The target is a Panacea domain-containing protein from Lactobacillus.

Target sequence: MKFQAQNPIEVANFVIDLAKKDGKYVTNLQLQKILFFLQGYSLANFKCPLIDSSFSKWKYGPVQQDVYQSFRGYGSSPIVAGALNAYYDNNGKLVIKRYPMIDQHSLGNTEVFNKLKVFTDKLLGKSAWQLVNMTHTHPSWKNDYDKIMQHCADDYKNNEILDCYKDNRESLND

Starting minibinder sequence: SKEEKLKELLKEAAKIAKSGGQADKDQATSLAQIVYAVLKGEINVDLEAKFKLYIDNAEKRGASPEMIKKIKDVRDVLLQ

A model of the two together, with the target as the first chain:
């Protein structure tokens, strides 16, 4: 089941939208861990990345920096709206090009999208701290602890993301 | 109109953010996200409660008084 890797903001907006439909709101911290494990899920089950960019190794676990920056204004409070594909023109007018979100059409595969929805619902049932703990106890984060605390760790490699998912697969799928 | 008022307030927030610190830049970004979602009918919960949490966070993160005022002005237009 091959598809093109997607913009992380569009995956994030899908997660936020799905949460709202379930009467839930995610924080930026929770969102980052959900995206990380969605990436691992995709590598394991579809043999390709879902997200077209890397995750950084931070104090509280993996972070996709574009998504983090898009929602930084919420701090620790719940995210109530998805990110925009927008800019201010020369006259200072807000121009919204689209409200981006992945779906079965952007993936070109309804079965893939439905599996991602099911797994995202499972991830939304985990606390941010359950997900953080899974990353912190895994060698892919733990072995870089000193570099992470010095702000000089390399980004996660896809095989590290895959391994972290695989090693936590049973807990993530509960 | 309500939409025109909101667009003007976002423009003012963007000007504050342009000359302000990172906290003001972050708040202008999230404020635009919220306004767009409301105008598209994508927020269906108690906006008053959500804005209270949002404003408390913006103050804690060090947003300028000018930015906090713009967030409150947007809240008041949205709650009308």
């Amino acid at each position: 089941m091959k598809f093109q890797a997607q913009n992380p903001i569009e995956v994030a907006n899908f997660v936020i939208d799905l949460a709202k439909k379930d009467g839930k709101y995610v924080t930026n911290l929770q969102l980052q861990k959900i995206l990380f494990f969605l990436q691992g899920y995709s590598l394991a089950n579809f043999k390709c990345p879902l997200i077209d960019s890397s995750f950084s190794k931070w104090k509280y676990g993996p972070v996709q920096q574009d998504v983090y920056q898009s929602f930084r204004g919420y701090g620790s409070s719940p995210i109530v709206a998805g990110a925009l594909n927008a800019y201010y023109d020369n006259n200072g007018k807000l121009v919204i090009k689209r409200y981006p979100m992945i779906d079965q059409h952007s993936l070109g595969n309804t079965e893939v999208f439905n599996k991602l929805k099911v797994f995202t619902d499972k991830l939304l049932g985990k606390s941010a701290w359950q997900l953080v703990n899974m990353t912190h106890t895994h060698p892919s984060w733990k072995n870089d602890y000193d570099k992470i605390m010095q702000h000089c760790a390399d980004d996660y490699k896809n095989n590290e993301i895959l391994d972290c998912y695989k090693d936590n697969r049973e807990s993530l799928n509960d | 109109s309500k939409e025109e008022k909101l667009k003007e307030l976002l423009k003012e927030a963007a000007k504050i953010a342009k000359s302000g610190g990172q906290a003001d830049k972050d708040q202008a970004t999230s404020l635009a996200q919220i306004v767009y979602a409301v105008l598209k009918g994508e927020i269906n919960v108690d906006l008053e409660a959500k804005f209270k949490l949002y404003i408390d966070n913006a103050e804690k993160r060090g947003a300028s008084p000018e930015m906090i005022k713009k967030i409150k002005d947007v809240r008041d237009v949205l709650l009308q």

Nothing here has been assayed; every structure and every effect on binding is a model's prediction.

What does T29V+A32D do to the starting design, whose Thr29 and Ala32, in helix 2, only graze the target's Ser70 and Leu84 respectively? It is predicted to weaken binding, so the start remains the working design. Both new side chains still make only glancing contact, although binder Gln33 gains packing against target Phe71. A charged aspartate beside a nonpolar leucine may be a poor match.

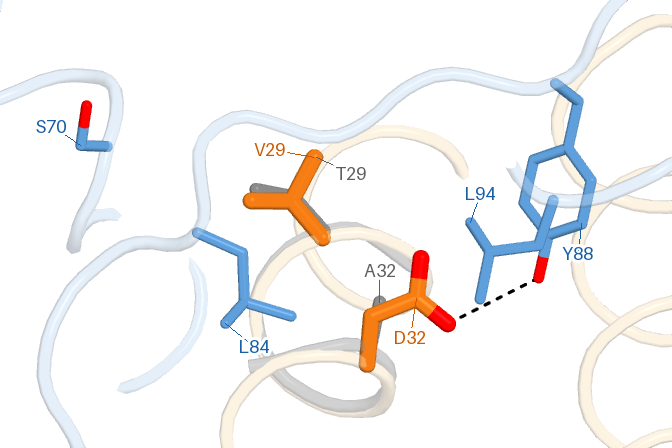
T29V+A32D is shown near target Ser70 and Leu84, with old side chains in gray, new ones in orange and target residues in blue. Throughout, dashed lines are the polar contacts of just the one model drawn; the text follows the consensus of the predictions, so the two can differ.

How about Q33V+R61D? Binder Gln33 hydrogen-bonds to the backbone of target Ser70 and rests against Ala83. Binder Arg61, in helix 3, lies against target Arg72 despite their like charges and bonds to its backbone. The pair is predicted to be severely damaging, leaving no reliable binding arrangement. Neither new side chain can donate a hydrogen bond, a loss that may outweigh any relief from charge repulsion.

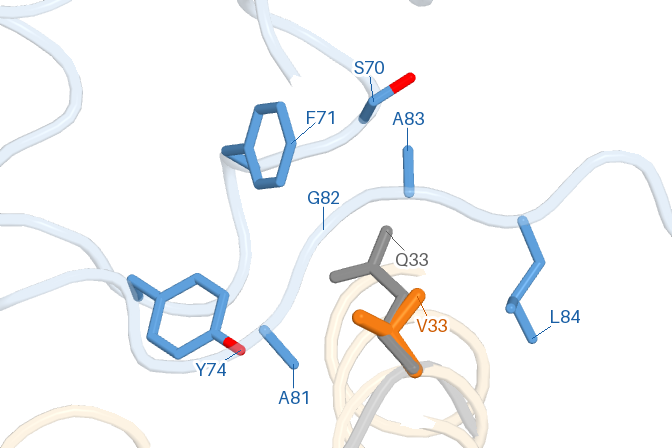
Q33V is overlaid on the earlier pose, near target Ser70, Tyr74 and Ala83.

What happens with E42K+R61Y, which replaces the binder's loop residue Glu42, just brushing target Lys20, and its Arg61, bonded to the backbone of target Arg72? This round is predicted to weaken binding greatly, and the binder cannot be placed with confidence. Tyrosine may not reproduce arginine's bonding geometry, and the new lysine may be repelled by target Lys20.

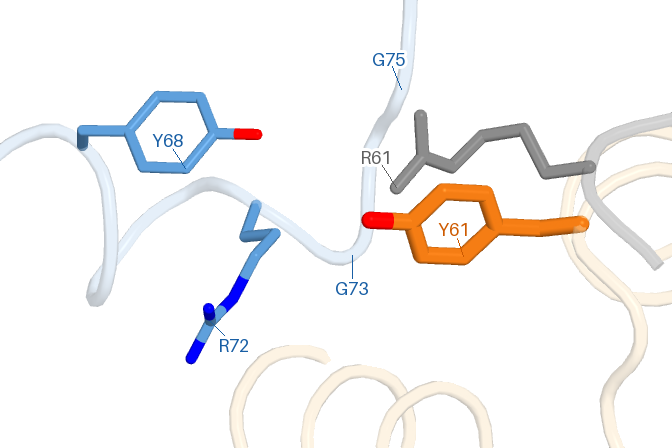
R61Y is shown with target Tyr68, Arg72, Gly73 and Gly75.

In helix 2, binder Gln22 and Asp26 both press against target Arg72, with Asp26 forming a salt bridge to it. What follows from Q22M+D26F? The edits are predicted to be very damaging, and no dependable complex emerges. Two nonpolar side chains probably make a poor substitute for polar partners around a charged arginine.

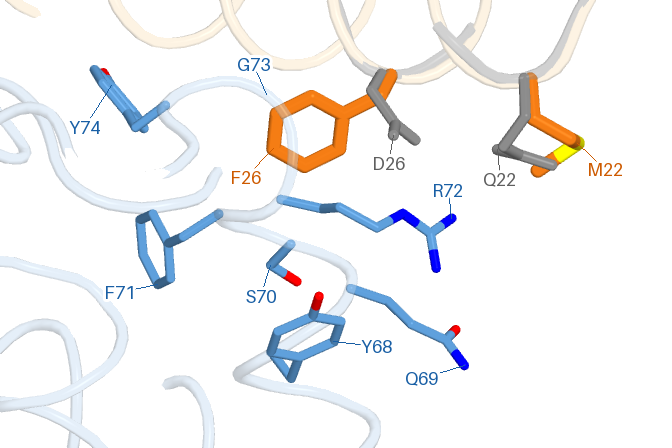
Q22M+D26F is superimposed on the earlier pose, beside target Phe71, Arg72 and Gly73.

How does Y36V+N57S fare? Binder Tyr36 covers target Leu84 and Ile96, while binder Asn57 hydrogen-bonds to the backbone of target Gly73 and Tyr74. The combination is predicted to weaken binding. The binder's Val36 keeps Leu84 but loses Ile96, and its Ser57 keeps only the bond to Tyr74. Binder Lys40 also comes near the like-charged target Arg98. Reduced coverage of the nonpolar patch is one plausible cost.

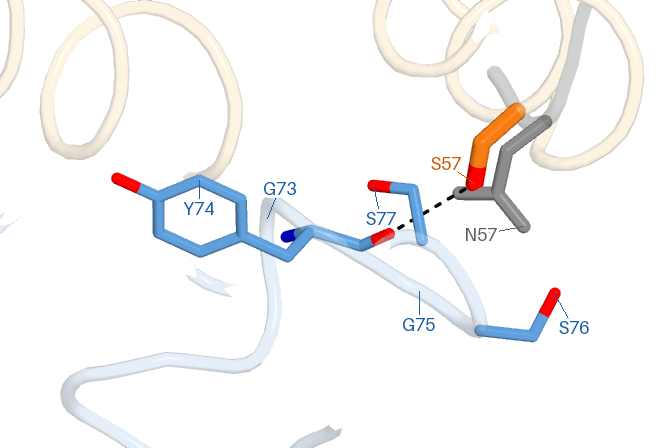
N57S appears beside target Gly73, Tyr74 and Gly75.

What if the serine has a different companion, as in A32L+N57S? Binder Ala32 scarcely reaches target Leu84, and binder Asn57 bonds to the target backbone at Gly73 and Tyr74. This pair is predicted to be advantageous and becomes the working design. Binder Leu32 now packs against Leu84, Ser57 again holds only the Tyr74 backbone, and binder Gln33 gains a hydrogen bond to target Tyr74. Since N57S appears in both this round and the previous one, the added nonpolar contact from leucine, with Tyr36 intact, seems the likelier source of the gain.

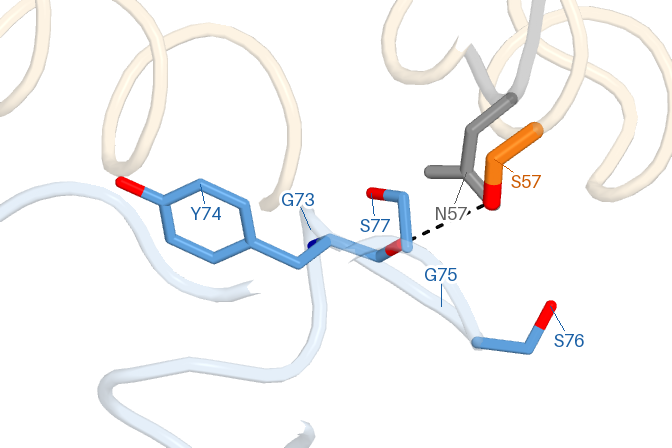
N57S is drawn along the target stretch from Gly73 to Ser77.

Binder Ile34 nestles against target Tyr74 and Val80, and binder Tyr36 now contacts target Leu84, Ile96 and Arg98. What would I34K+Y36F do? It is predicted to weaken binding sharply, with no trustworthy placement of the binder. Putting a charge into a nonpolar contact is the more drastic change chemically, though loss of the tyrosine hydroxyl could contribute.

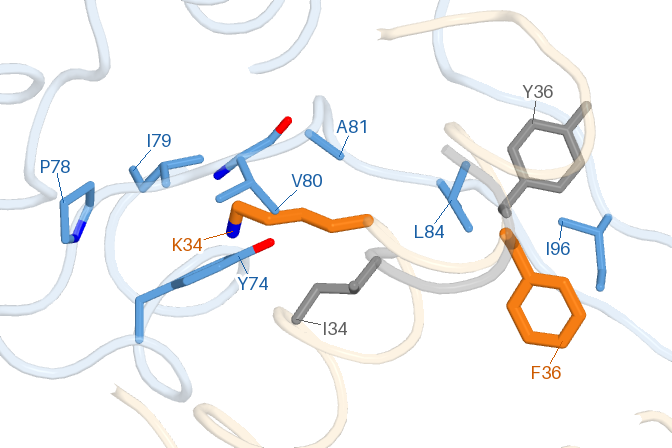
I34K+Y36F is laid onto the earlier pose, with target Tyr74, Val80, Leu84 and Ile96.

What of D26S+K50L, given that binder Asp26 makes a salt bridge with target Arg72 and binder Lys50, in helix 3, leans on target Tyr25 and Val80? The round is predicted to be strongly damaging. The new serine touches Arg72 without a salt bridge, and the new leucine keeps only Val80. Binder Arg61 and Leu32 also lose their packing against target Arg72 and Leu84 respectively. The missing negative charge may have been helping to hold the two arginines together.

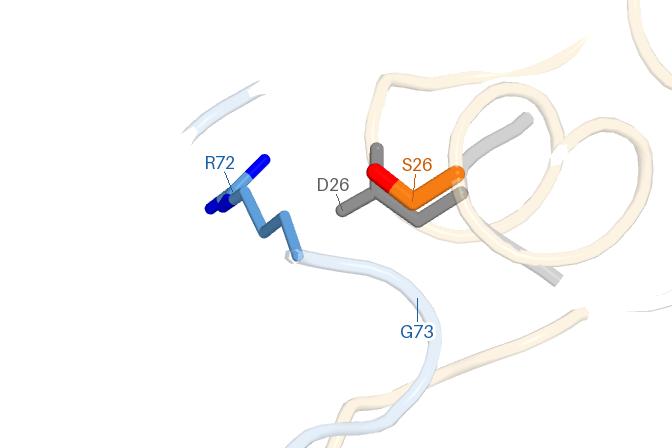
D26S is shown next to target Arg72 and Gly73.

Where does Q33R+Y54F lead? Binder Gln33 now hydrogen-bonds to target Tyr74 and the Ser70 backbone and touches Leu84, while binder Tyr54, in helix 3, lies against Tyr74. The edits are predicted to be tolerated, with about no net change, and are not kept. Binder Arg33 bonds to target Ser70 and the backbones of Ser70 and Leu84, and Phe54 preserves the ring contact. Packing by binder Asp26 and Ser30 is lost, which may offset the new bonds.

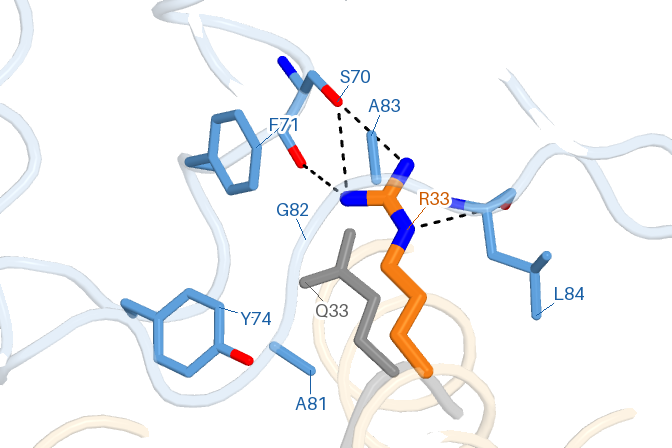
Q33R is pictured among target Ser70, Tyr74, Ala83 and Leu84.

Binder Thr29 only skims target Ser70, and binder Leu78, in helix 4, has no consistent contact with the target. What comes of T29N+L78I? It is predicted to strengthen binding, and both edits are carried forward. Binder Asn29 hydrogen-bonds to the Ser70 backbone, while Ile78 still lacks a steady partner. Binder Val45 and Lys50 gain contacts with target Tyr25 and Pro78 respectively, though binder Gln33 loses its bond to Tyr74. Asparagine's longer polar reach is a plausible explanation, but an indirect effect of Ile78 cannot be excluded.

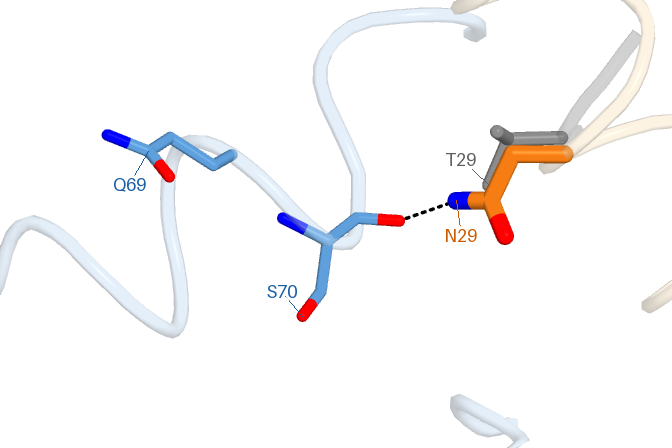
T29N is shown beside target Gln69 and Ser70.

How does the design respond to D26E+V45A, where binder Asp26 pairs with target Arg72 and the binder's loop residue Val45 rests on target Tyr25? The pair is predicted to be highly damaging, and the binder's position becomes uncertain. Glutamate keeps the charge but is longer, so the salt bridge may depend on exact reach. Alternatively, alanine may be too small to hold Tyr25.

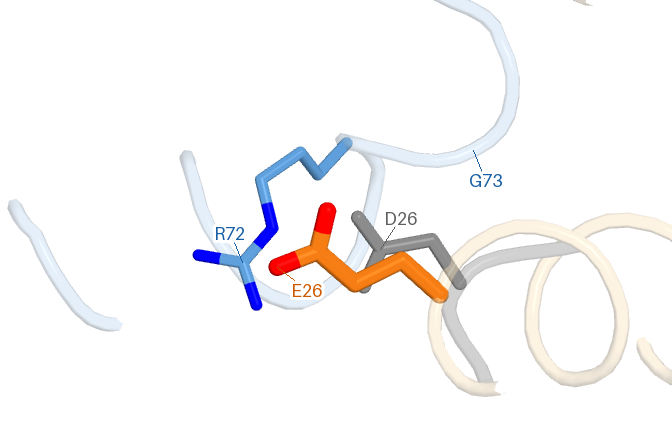
D26E is overlaid on the earlier pose, next to target Arg72 and Gly73.

And Q33I+R61E? Binder Gln33 bonds to the target's Ser70 backbone and touches Ala83 and Leu84; binder Arg61 bonds to the target's Arg72 backbone and touches Arg72 and Gly75. These edits are predicted to weaken binding greatly, yielding no credible arrangement. As with Q33V+R61D, the likely trouble is the removal of hydrogen-bond donors, though neither round separates the two positions.

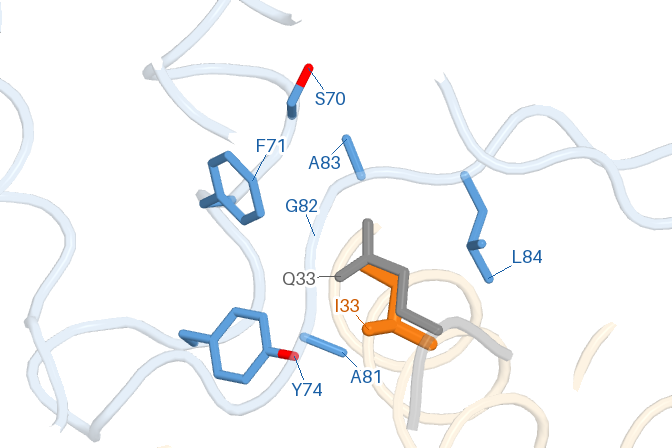
Q33I is drawn with target Ser70, Tyr74, Ala83 and Leu84.

Target Tyr74 receives packing from binder Tyr54 and a hydrogen bond to its backbone from binder Ser57. What is the effect of Y54V+S57L? It is predicted to be severely damaging, with no well-defined complex. Valine probably cannot fill the space of an aromatic ring, and leucine may crowd a backbone to which its side chain cannot bond.

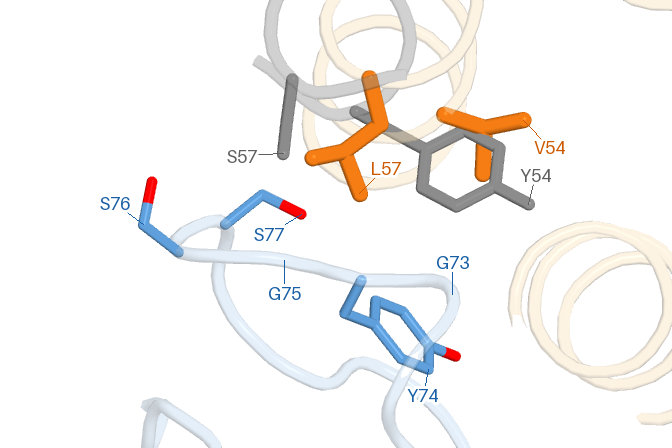
Y54V+S57L is superimposed on the earlier pose, near target Gly73, Tyr74 and Gly75.

What should we expect from K11A+K40V, when binder Lys11, in helix 1, now has no lasting target contact and binder Lys40, in helix 2, hardly meets target Arg98? The round is predicted to weaken binding greatly, and the binder has no reliable placement. The contacts do not explain this result.

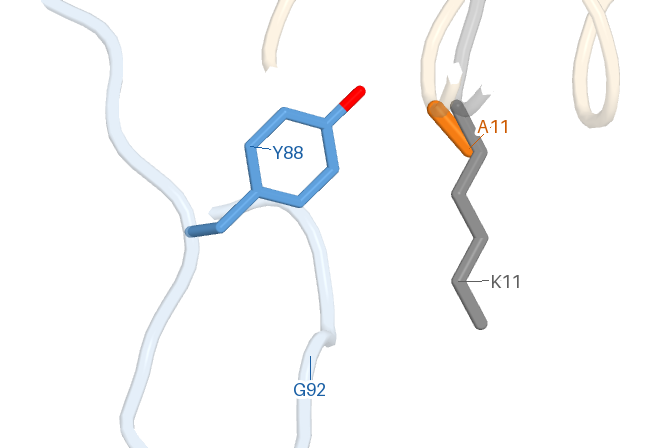
K11A is laid onto the earlier pose, with target Tyr88 and Gly92.

In helix 3, binder Glu48 has no regular partner on the target, whereas binder Lys50 lies across target Tyr25, Pro78 and Val80. How does E48K+K50F turn out? It is predicted to be advantageous and joins the working design. Binder Phe50 packs against target Tyr74, Pro78 and Val80, while Lys48 makes no steady contact. Binder Gln33 regains its bond to Tyr74 as Ser57 loses its own. An aromatic ring probably suits this nonpolar surface, although the charge reversal at binder position 48 may also matter.

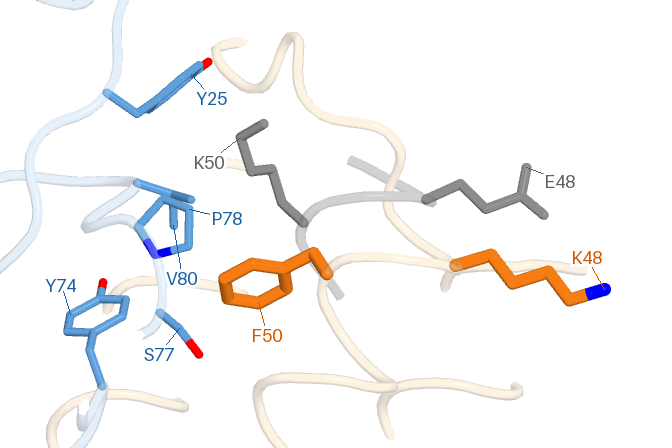
E48K+K50F is shown with target Tyr25, Tyr74, Pro78 and Val80.

The best design overall carries T29N+A32L+E48K+K50F+N57S+L78I. Together these edits are predicted to strengthen binding greatly over the start, and the interface is modelled with confidence.

Final sequence: SKEEKLKELLKEAAKIAKSGGQADKDQANSLLQIVYAVLKGEINVDLKAFFKLYIDSAEKRGASPEMIKKIKDVRDVILQ

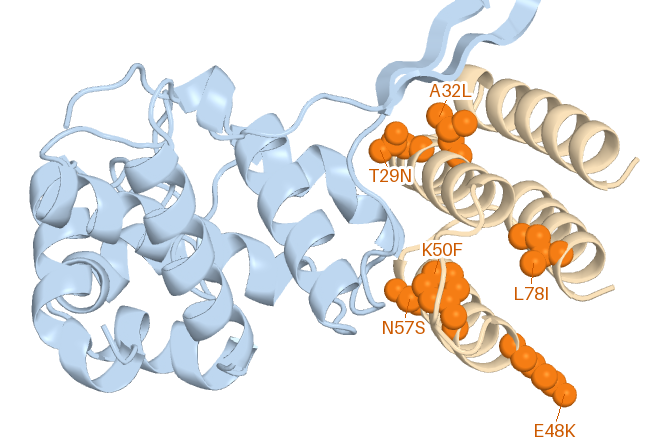
The whole final complex is shown with the target in pale blue, the binder in pale orange and the side chains that differ from the start as orange spheres.

The predictions favor a binder whose helices 2 and 3 combine polar recognition with nonpolar packing, though the paired edits make each position's preference an inference. On the polar side, they favor hydrogen-bond donors facing the target backbone from Ser70 to Gly73: binder Gln27, Asn29, Arg61, and glutamine or arginine at 33. Binder Asp26 supplies a short acidic partner for target Arg72.

For packing, they favor binder Ile34, Phe50 and an aromatic ring at 54 against the target surface formed by Tyr74, Pro78 and Val80. Binder Leu32 and Tyr36 cover the patch around target Leu84 and Ile96, and binder Val45 meets target Tyr25.

They disfavor charges at binder positions 32 and 34, small side chains at 36, 45 and 54, branched nonpolar ones at 33 and 57, and the replacements tried for Asp26 and Arg61, even those that look sensible on charge alone. They also favor keeping binder Lys11 and Lys40, despite how little of the target those residues touch.